# Antibody mutations at the surface of a HigA2-like protein

The antibody Fv examined here covers a patch of helices and adjoining loops on a bacterial HigA2-like helix-turn-helix domain-containing protein. This surface mixes basic, acidic and hydrophobic side chains.

Target sequence: MKNKLTGSSFDDFLAEENLETEVAAKAAKRTFVHQLEKQIKRKKVKKNAFRKAFHSPTTTNRVFDDHVGVSLQTLSKAASIVDCDIAISLIPRVAKKV

Starting binder: VH: EVQLVESGGVLVKPGGSLKLSCAASGFTFSDYDMSWVRQTPEKRLEWVATIRGGGSNTYYTDDVKGRFTVSRDNARNNLFLQMSHLRSEDTGIYYCSRSDPSKGITFWGRGTTLTVSS VL: DIQMTQSPTSLSVSVGETVTITCRISENIDNDLAWYQQKEGKSPQLLVYAASKLADGVPSRFSGSGSGTQYSLKINSLQSEDFGNYYCQHDDFFTWTFGGGTKVEIK

Predicted structure:
């Protein structure tokens, strides 16, 4: 039995942690974007409201892109345009083991 | 310099299938929403589909839902439109376009011509 | 669904004249409107966005105006390179609608 914590074994661990974090962040952003779009449809919000509120067209594009992260300040501003607030909760992880 | 080059337009019989491609260059492809807009023989412009930069959010005009699928490959800077159950009303020039969230469609490709005829 | 009525369908005008094209929309779109120009044999190009803002590189003889349900594109002192088709477009989050187009012919 040999146990060698090599650079490649440590690198594999870091890569898996990065992938899990990336998936979680993308899932959270996708949930926000879905809810934002639902409110836009329900309330008939127009693009001009976002154009007026965000001085950068790139920022507006990033808000609606579930691939790209934005600051909490930006998300809060977007929610305010649709007359919503953001609530954030930390949910304890379930112990995952086999 | 932004360039959008469409390809794949041909003559197809009704009921047929076809995939259009658009090669993009000169910008960070994944940062932008991409769209397909078609122009009928009568010169009307009709929006077909849009896909967000990340590739997960797609939107379609009603008459193509269930028949067309827009997709993108951000690693290779390609936009696609998979079409099936083609009708004569789908005939037109198909433009690949880059959308800007505050400015509309800021760049258009040269177009590729699809003819659906018996 | 948004209905857009663009008028006139065509215009025959001389170089130097002023042209106005109108787009009426079935509901208030709060200036989410763009104008495009398509010259013969070319792809469309953005002229105006947000109802009144000129796109980069567009000559100042072009201007957009309007609000609510009615918008206009004006071409002051039309030049020979301005002939072609013009389209209004509702620039929405989920769907886009184009006007039927206006053909501007020189002469």
């Amino acid at each position: 039995m040999k146990n060698k914590l090599t650079g490649s074994s440590f690198d594999d661990f870091l890569a898996e942690e990065n992938l899990e974090t990336e998936v979680a962040a993308k899932a959270a952003k996708r949930t926000f974007v879905h809810q934002l779009e639902k409110q836009i449809k329900r309330k008939k919000v127009k693009k001009n409201a976002f154009r007026k509120a965000f001085h950068s067209p790139t920022t507006t594009n990033r808000v609606f892109d579930d691939h790209v992260g934005v600051s909490l300040q930006t998300l809060s501003k977007a929610a305010s345009i649709v007359d919503c607030d953001i609530a954030i909760s930390l949910i304890p992880r379930v112990a995952k083991k086999v | 310099e932004v360039q959008l080059v469409e390809s794949g337009g041909v003559l197809v019989k009704p009921g047929g299938s076809l995939k259009l491609s658009c090669a993009a260059s000169g910008f960070t492809f994944s940062d932008y929403d991409m769209s397909w807009v078609r122009q009928t023989p009568e010169k009307r412009l009709e929006w077909v589909a849009t896909i967000r930069g990340g590739g997960s959010n797609t939107y379609y005009t009603d008459d193509v839902k269930g028949r067309f699928t827009v997709s993108r490959d951000n690693a290779r800077n390609n936009l696609f439109l998979q079409m099936s159950h083609l009708r004569s009303e789908d005939t037109g020039i198909y433009y690949c376009s880059r959308s800007d969230p505050s400015k509309g469609i800021t760049f258009w490709g040269r177009g590729t011509t699809l003819t659906v005829s018996s | 669904d948004i209905q857009m009525t663009q008028s006139p369908t065509s215009l025959s005008v001389s170089v130097g004249e002023t042209v106005t094209i109108t787009c009426r929309i079935s509901e208030n779109i709060d200036n989410d409107l763009a104008w495009y120009q398509q010259k013969e044999g070319k792809s469309p190009q953005l002229l105006v966005y947000a109802a009144s803002k000129l796109a980069d590189g567009v000559p100042s003889r072009f201007s957009g105006s309007g609000s609510g349900t009615q918008y206009s594109l004006k071409i002051n002192s039309l030049q020979s390179e301005d002939f072609g088709n013009y389209y209004c477009q509702h620039d929405d989050f989920f769907t886009w609608t184009f006007g039927g187009g206006t053909k501007v012919e020189i002469k």

All structures and outcomes are computed predictions, and none comes from an assay. The prefixes H: and L: mark the binder's heavy and light chains, and unprefixed residues belong to the target. Numbering is sequential along each chain. Each trial is compared with the baseline, the best design so far.

## Trial 1: arginine in place of L:Asp32

This CDR-L1 mutation is predicted to yield a binder equivalent to the baseline, which stays. The aspartate forms a salt bridge with Arg51 and hydrogen-bonds to the backbone of Lys47 and Asn48. Arginine instead lies against Asn61 in a different pose, so the tie does not show that the original site accepts a positive charge.

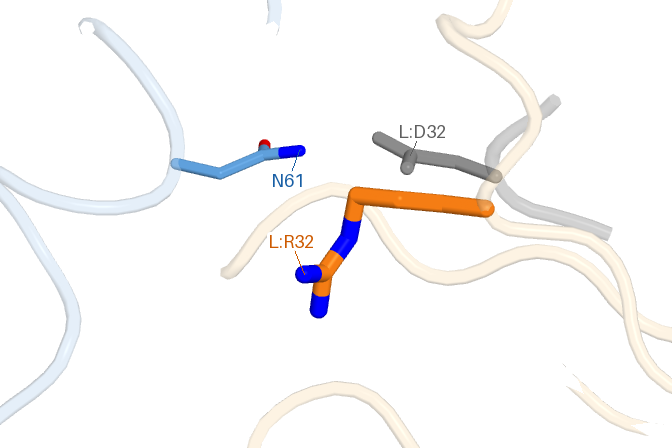
Arginine in place of L:Asp32 near Asn61, with the old binder overlaid on the new pose (old side chain gray, new orange, target residues blue). Throughout, dashed lines are the polar contacts of just the one model drawn; only those that persist from model to model count as bonds in the text.

## Trial 2: phenylalanine in place of L:Asp91, arginine in place of L:Asp92

In this CDR-L3 variant, predicted recognition is far poorer. L:Asp91 pairs with Lys47 and Arg51, while L:Asp92 only grazes Lys47. The variant has no reliable pose. Making the loop more positive beside basic residues is plausibly unfavorable, but neither mutation can be singled out.

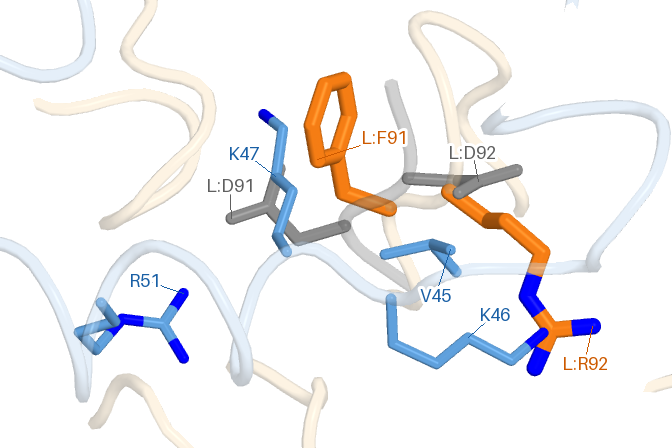
Phenylalanine in place of L:Asp91 and arginine in place of L:Asp92, overlaid on the earlier pose near Lys46, Lys47 and Arg51.

## Trial 3: phenylalanine in place of H:Tyr32, methionine in place of L:Phe93

For this CDR-H1 and CDR-L3 variant, predicted binding persists essentially unchanged, and the baseline stays. Methionine keeps phenylalanine's contacts with Ile40, Lys46, Lys47, Phe50 and Phe64, suggesting that this pocket does not require a ring. H:Phe32 brushes Asn61, whereas the tyrosine has no steady partner.

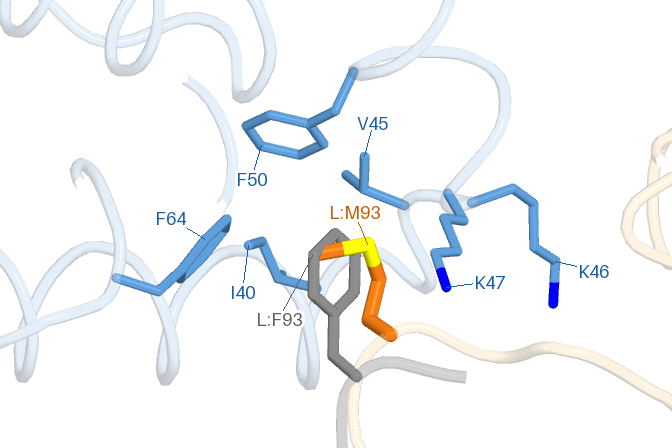
Methionine in place of L:Phe93 among Ile40, Phe50 and Phe64.

## Trial 4: leucine in place of H:Ser102

This CDR-H3 mutation is predicted to yield a tighter binder. Serine touches Pro57 and hydrogen-bonds through the backbone to Arg51. Leucine keeps that bond and rests against Arg51, His55 and Thr60, probably burying more surface. H:Gly54 and H:Ser56 also gain contact with His67, and H:Asp100 with Pro57. The variant becomes the baseline.

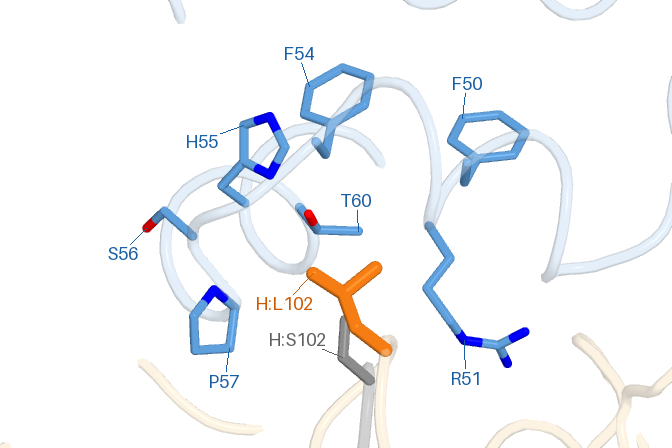
Leucine in place of H:Ser102 beside Arg51, His55, Pro57 and Thr60.

## Trial 5: phenylalanine in place of L:Trp96

In this CDR-L3 variant, predicted recognition is poorer. Tryptophan only skims Lys47, and phenylalanine has no steady contact. Nearby, L:Asp32 loses Lys46 and L:Asp92 loses a backbone hydrogen bond to Lys47, although H:Pro101 and L:Glu27 gain interactions with these lysines. The larger ring may support the surrounding loops.

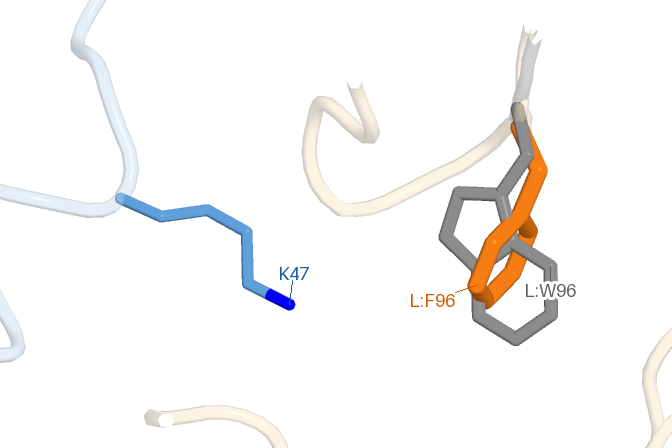
Phenylalanine in place of L:Trp96 near Lys47.

## Trial 6: aspartate in place of H:Gly54, leucine in place of L:Phe93

For this CDR-H2 and CDR-L3 variant, predicted binding improves, and both mutations enter the baseline. Glycine makes backbone hydrogen bonds to Asp65 and His67. Aspartate lies against both and hydrogen-bonds to the backbone of Asp66 and His67, despite the like charge of Asp65. L:Leu93 occupies the hydrophobic pocket without reaching Phe64. This trial alone cannot divide the credit.

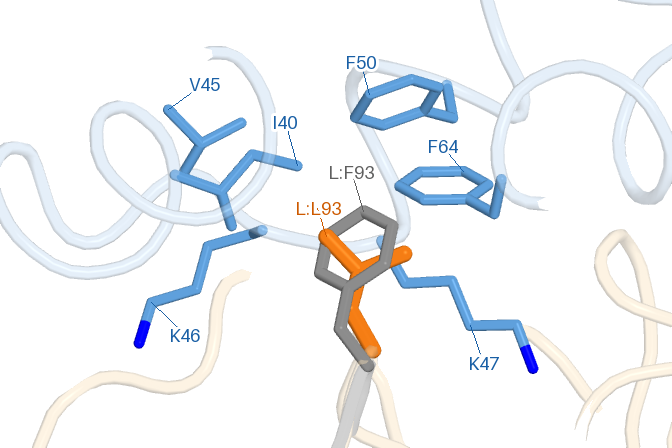
Leucine in place of L:Phe93 among Ile40, Phe50 and Phe64.

## Trial 7: phenylalanine in place of L:Leu93

This CDR-L3 reversion is predicted to yield a binder equivalent to the baseline, so leucine stays. The ring regains Phe64 and adds Val45 without evident benefit. Because H:Asp54 is still present, the tie points to it as the likely source of the preceding gain.

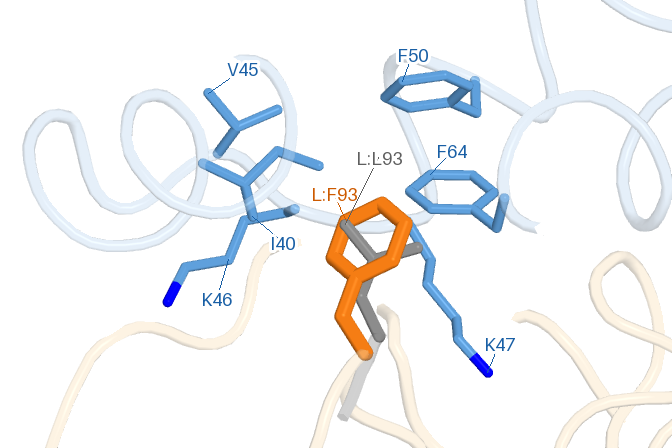
Phenylalanine in place of L:Leu93 beside Ile40, Val45, Phe50 and Phe64.

## Trial 8: phenylalanine in place of H:Asp31

In this CDR-H1 variant, predicted recognition is far poorer. Phenylalanine preserves the contact with Thr58 and the backbone hydrogen bond to Asn61, but cannot form aspartate's salt bridge with Arg62. That missing charge pair is the likely cause.

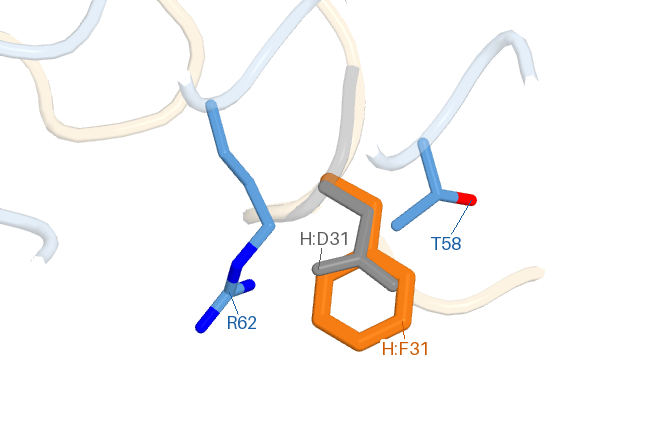
Phenylalanine in place of H:Asp31 beside Thr58 and Arg62.

## Trial 9: glutamate in place of L:Asp91

For this CDR-L3 variant, predicted binding deteriorates sharply. Aspartate forms a salt bridge with Lys47. Glutamate carries the same charge on a longer side chain, yet no dependable pose emerges. In this baseline, charge alone appears insufficient.

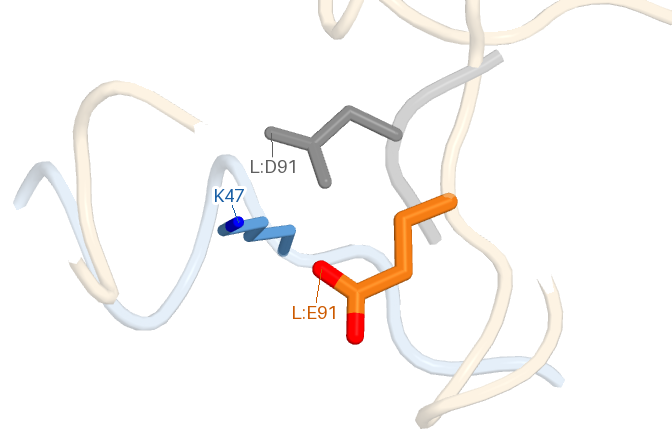
Glutamate in place of L:Asp91, overlaid on the earlier pose near Lys47.

## Trial 10: leucine in place of H:Ser99

This CDR-H3 mutation is predicted to yield a much looser binder. Serine has no steady target contact, and the variant lacks a credible pose, so contacts do not explain the loss. Leucine may crowd the loop and disturb its shape.

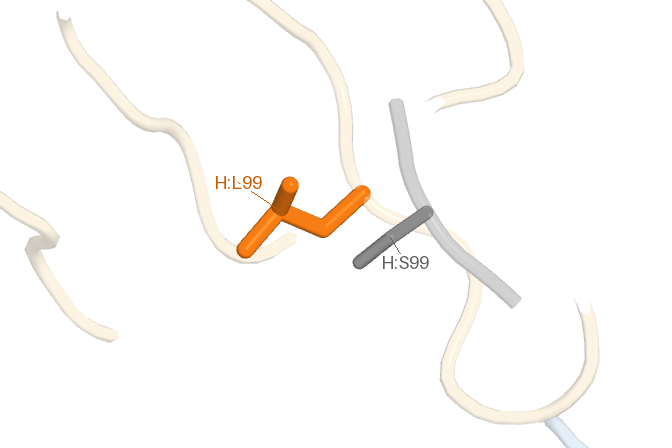
Leucine in place of H:Ser99, with no target residue close enough to be drawn.

## Trial 11: phenylalanine in place of H:Tyr59

In this CDR-H2 variant, predicted recognition is far poorer, with no reliable pose. Tyrosine hydrogen-bonds to Glu37. Phenylalanine lacks only the hydroxyl, which suggests that this bond is an important anchor.

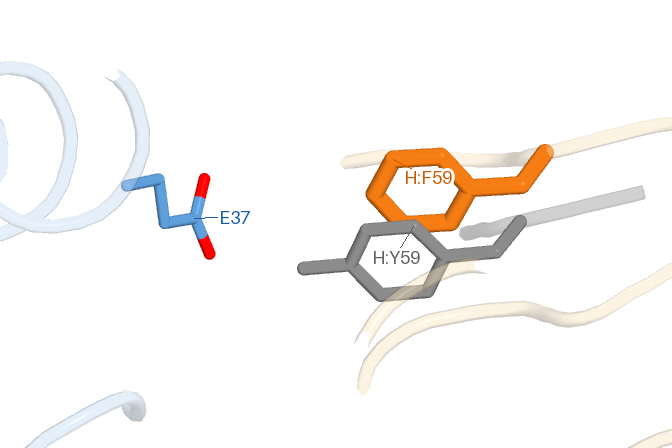
Phenylalanine in place of H:Tyr59 near Glu37.

## Trial 12: leucine in place of H:Asp54

For this CDR-H2 variant, predicted binding deteriorates markedly. Leucine touches Asp65 and Val68 and makes a backbone hydrogen bond to Asp65, but gives up aspartate's bonds to Asp66 and His67. H:Asp31 also loses its salt bridge with Arg62. These polar interactions apparently outweigh any relief of repulsion from Asp65.

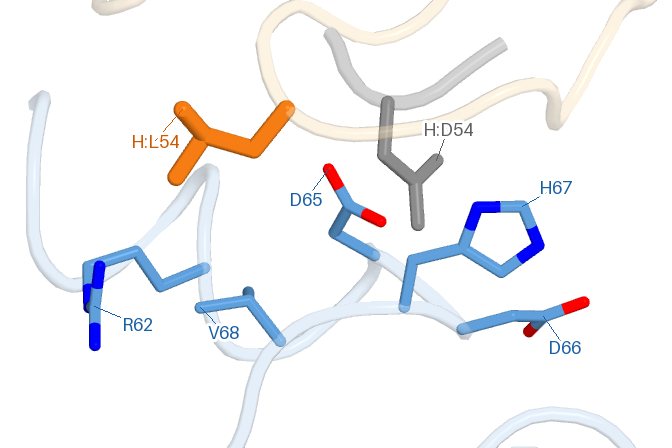
Leucine in place of H:Asp54 near Arg62, Asp65, Asp66, His67 and Val68.

## Trial 13: alanine in place of H:Leu102

This CDR-H3 mutation is predicted to yield a much looser binder. Leucine covers Phe54 through Pro57 and Thr60, whereas alanine merely grazes Asn61 in a different pose. Lost packing probably contributes, although size is not the whole explanation, since serine supports the pose in the starting design.

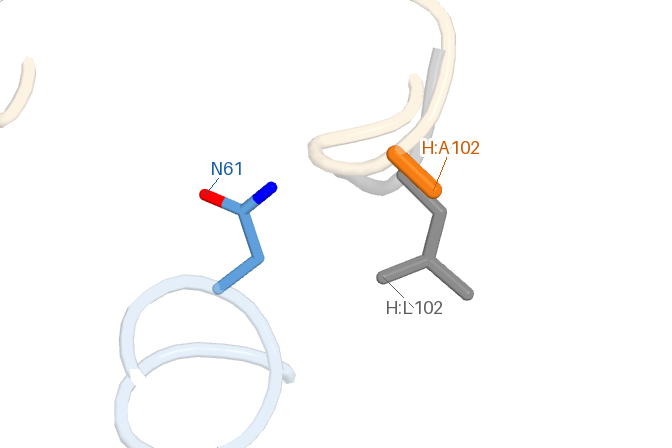
Alanine in place of H:Leu102 near Asn61, with the old binder overlaid on the new pose.

## Trial 14: glutamate in place of L:Asp91, phenylalanine in place of L:Leu93

In this CDR-L3 variant, predicted recognition is intact, and the baseline stays. Glutamate keeps the salt bridge with Lys47, and phenylalanine extends leucine's contacts to Val45 and Phe64. Given the large loss with glutamate alone, the ring appears to compensate, perhaps by seating the loop more firmly.

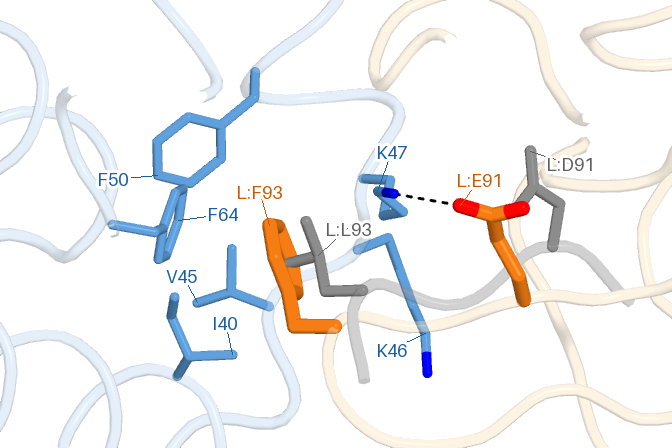
Glutamate in place of L:Asp91 and phenylalanine in place of L:Leu93 beside Lys47, Phe50 and Phe64.

## Trial 15: phenylalanine in place of H:Asn57

For this CDR-H2 variant, predicted binding deteriorates steeply. Asparagine hydrogen-bonds to Asp66. Phenylalanine instead meets His34, Glu37, Lys38 and Lys41 in a shifted pose, and H:Asp31 leaves Thr58, Asn61 and Arg62. The new contacts, including a salt bridge from H:Asp54 to Arg30, apparently cannot offset these losses.

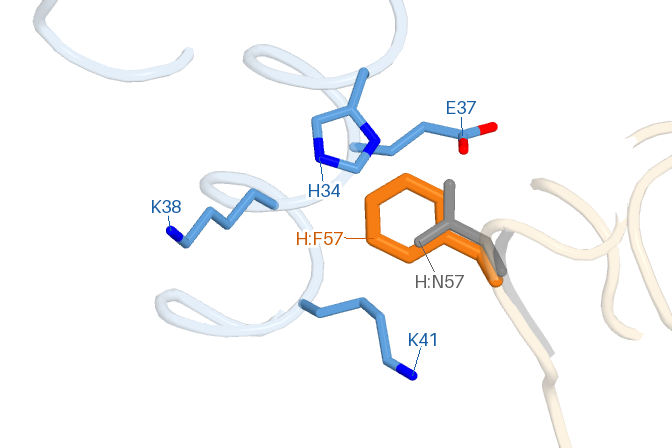
Phenylalanine in place of H:Asn57 beside His34, Glu37, Lys38 and Lys41, with the old binder overlaid on the new pose.

## Trial 16: alanine in place of L:Leu93

This CDR-L3 mutation is predicted to yield a far looser binder, without a dependable pose. Leucine nestles among Ile40, Lys46, Lys47 and Phe50. Alanine is probably too short to fill a pocket that also accommodates methionine and phenylalanine.

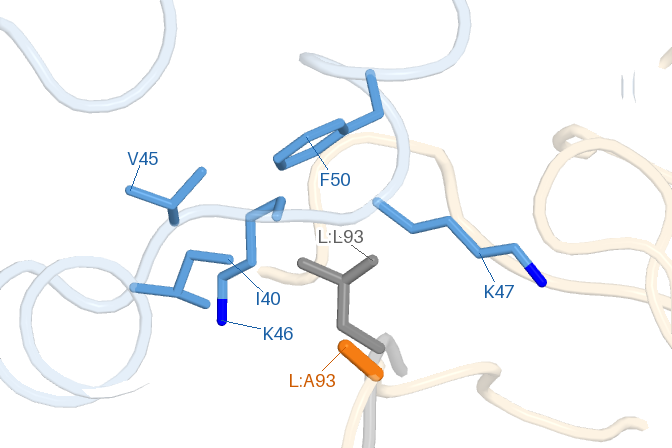
Alanine in place of L:Leu93, overlaid on the earlier pose near Ile40, Lys46, Lys47 and Phe50.

## Trial 17: tryptophan in place of H:Tyr32

In this CDR-H1 variant, predicted recognition is better. Tyrosine only brushes Thr58 and Asn61, whereas tryptophan settles against Pro57 and Thr58. The broader ring plausibly closes a gap, although H:Asp54 loses its packing against His67. The variant becomes the baseline.

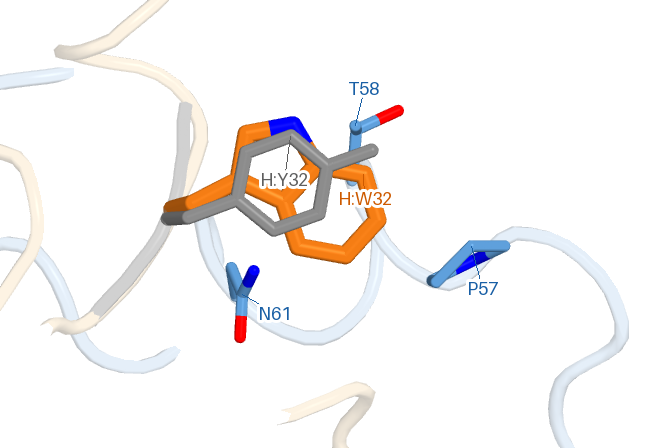
Tryptophan in place of H:Tyr32 beside Pro57, Thr58 and Asn61.

## Trial 18: tryptophan in place of H:Pro101, isoleucine in place of L:Leu93

For this CDR-H3 and CDR-L3 variant, predicted binding deteriorates. Tryptophan keeps proline's contacts with Thr60 and Asn61 but trades Pro57 for Lys47, Phe50 and Phe64, while H:Leu102 loses Phe54. Isoleucine touches the same residues as leucine. Removing the rigid proline may unsettle CDR-H3, but neither mutation is tested alone.

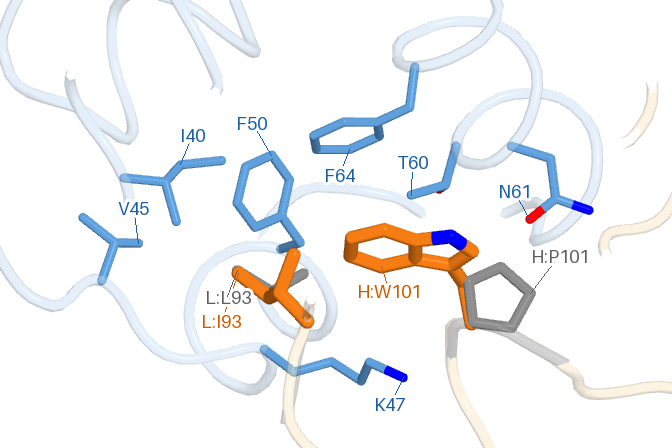
Tryptophan in place of H:Pro101 and isoleucine in place of L:Leu93 near Ile40, Lys47, Phe50, Asn61 and Phe64.

## The resulting design and the target's preferences

The best design comes from trial 17 and carries H:Trp32, H:Asp54, H:Leu102 and L:Leu93. Its modelled interface is confident, and it is predicted to bind far better than the starting antibody.

Final binder: VH: EVQLVESGGVLVKPGGSLKLSCAASGFTFSDWDMSWVRQTPEKRLEWVATIRGDGSNTYYTDDVKGRFTVSRDNARNNLFLQMSHLRSEDTGIYYCSRSDPLKGITFWGRGTTLTVSS VL: DIQMTQSPTSLSVSVGETVTITCRISENIDNDLAWYQQKEGKSPQLLVYAASKLADGVPSRFSGSGSGTQYSLKINSLQSEDFGNYYCQHDDLFTWTFGGGTKVEIK

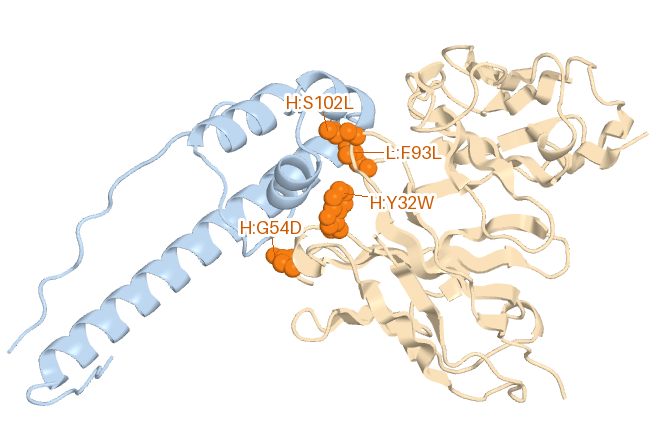
The final complex, with the target pale blue, the binder pale orange and side chains that differ from the start as orange spheres.

The predictions favor substantial hydrophobic side chains at three sites: H:Leu102 along Phe54 to Thr60, H:Trp32 over Pro57 and Thr58, and leucine or phenylalanine at L:93 beside Ile40 and Phe50. Methionine also appears tolerated at L:93.

Around these sites, they favor specific polar partners. H:Asp31 pairs with Arg62 and L:Asp91 with Lys47, where glutamate is tolerated with L:Phe93 but not L:Leu93. H:Tyr59 hydrogen-bonds to Glu37, H:Asn57 to Asp66, and H:Asp54 to the backbone of Asp66 and His67. The modelled interface also retains salt bridges from H:Arg52 to Glu37 and from L:Asp32 to Arg51, though their necessity is not established.

The predictions disfavor hydrophobic replacements at H:31, H:54, H:57 and H:59, alanine at H:102 or L:93, and a more positive CDR-L3. They also favor keeping H:Ser99 small and L:Trp96 large, even though these residues make little or no contact with the target.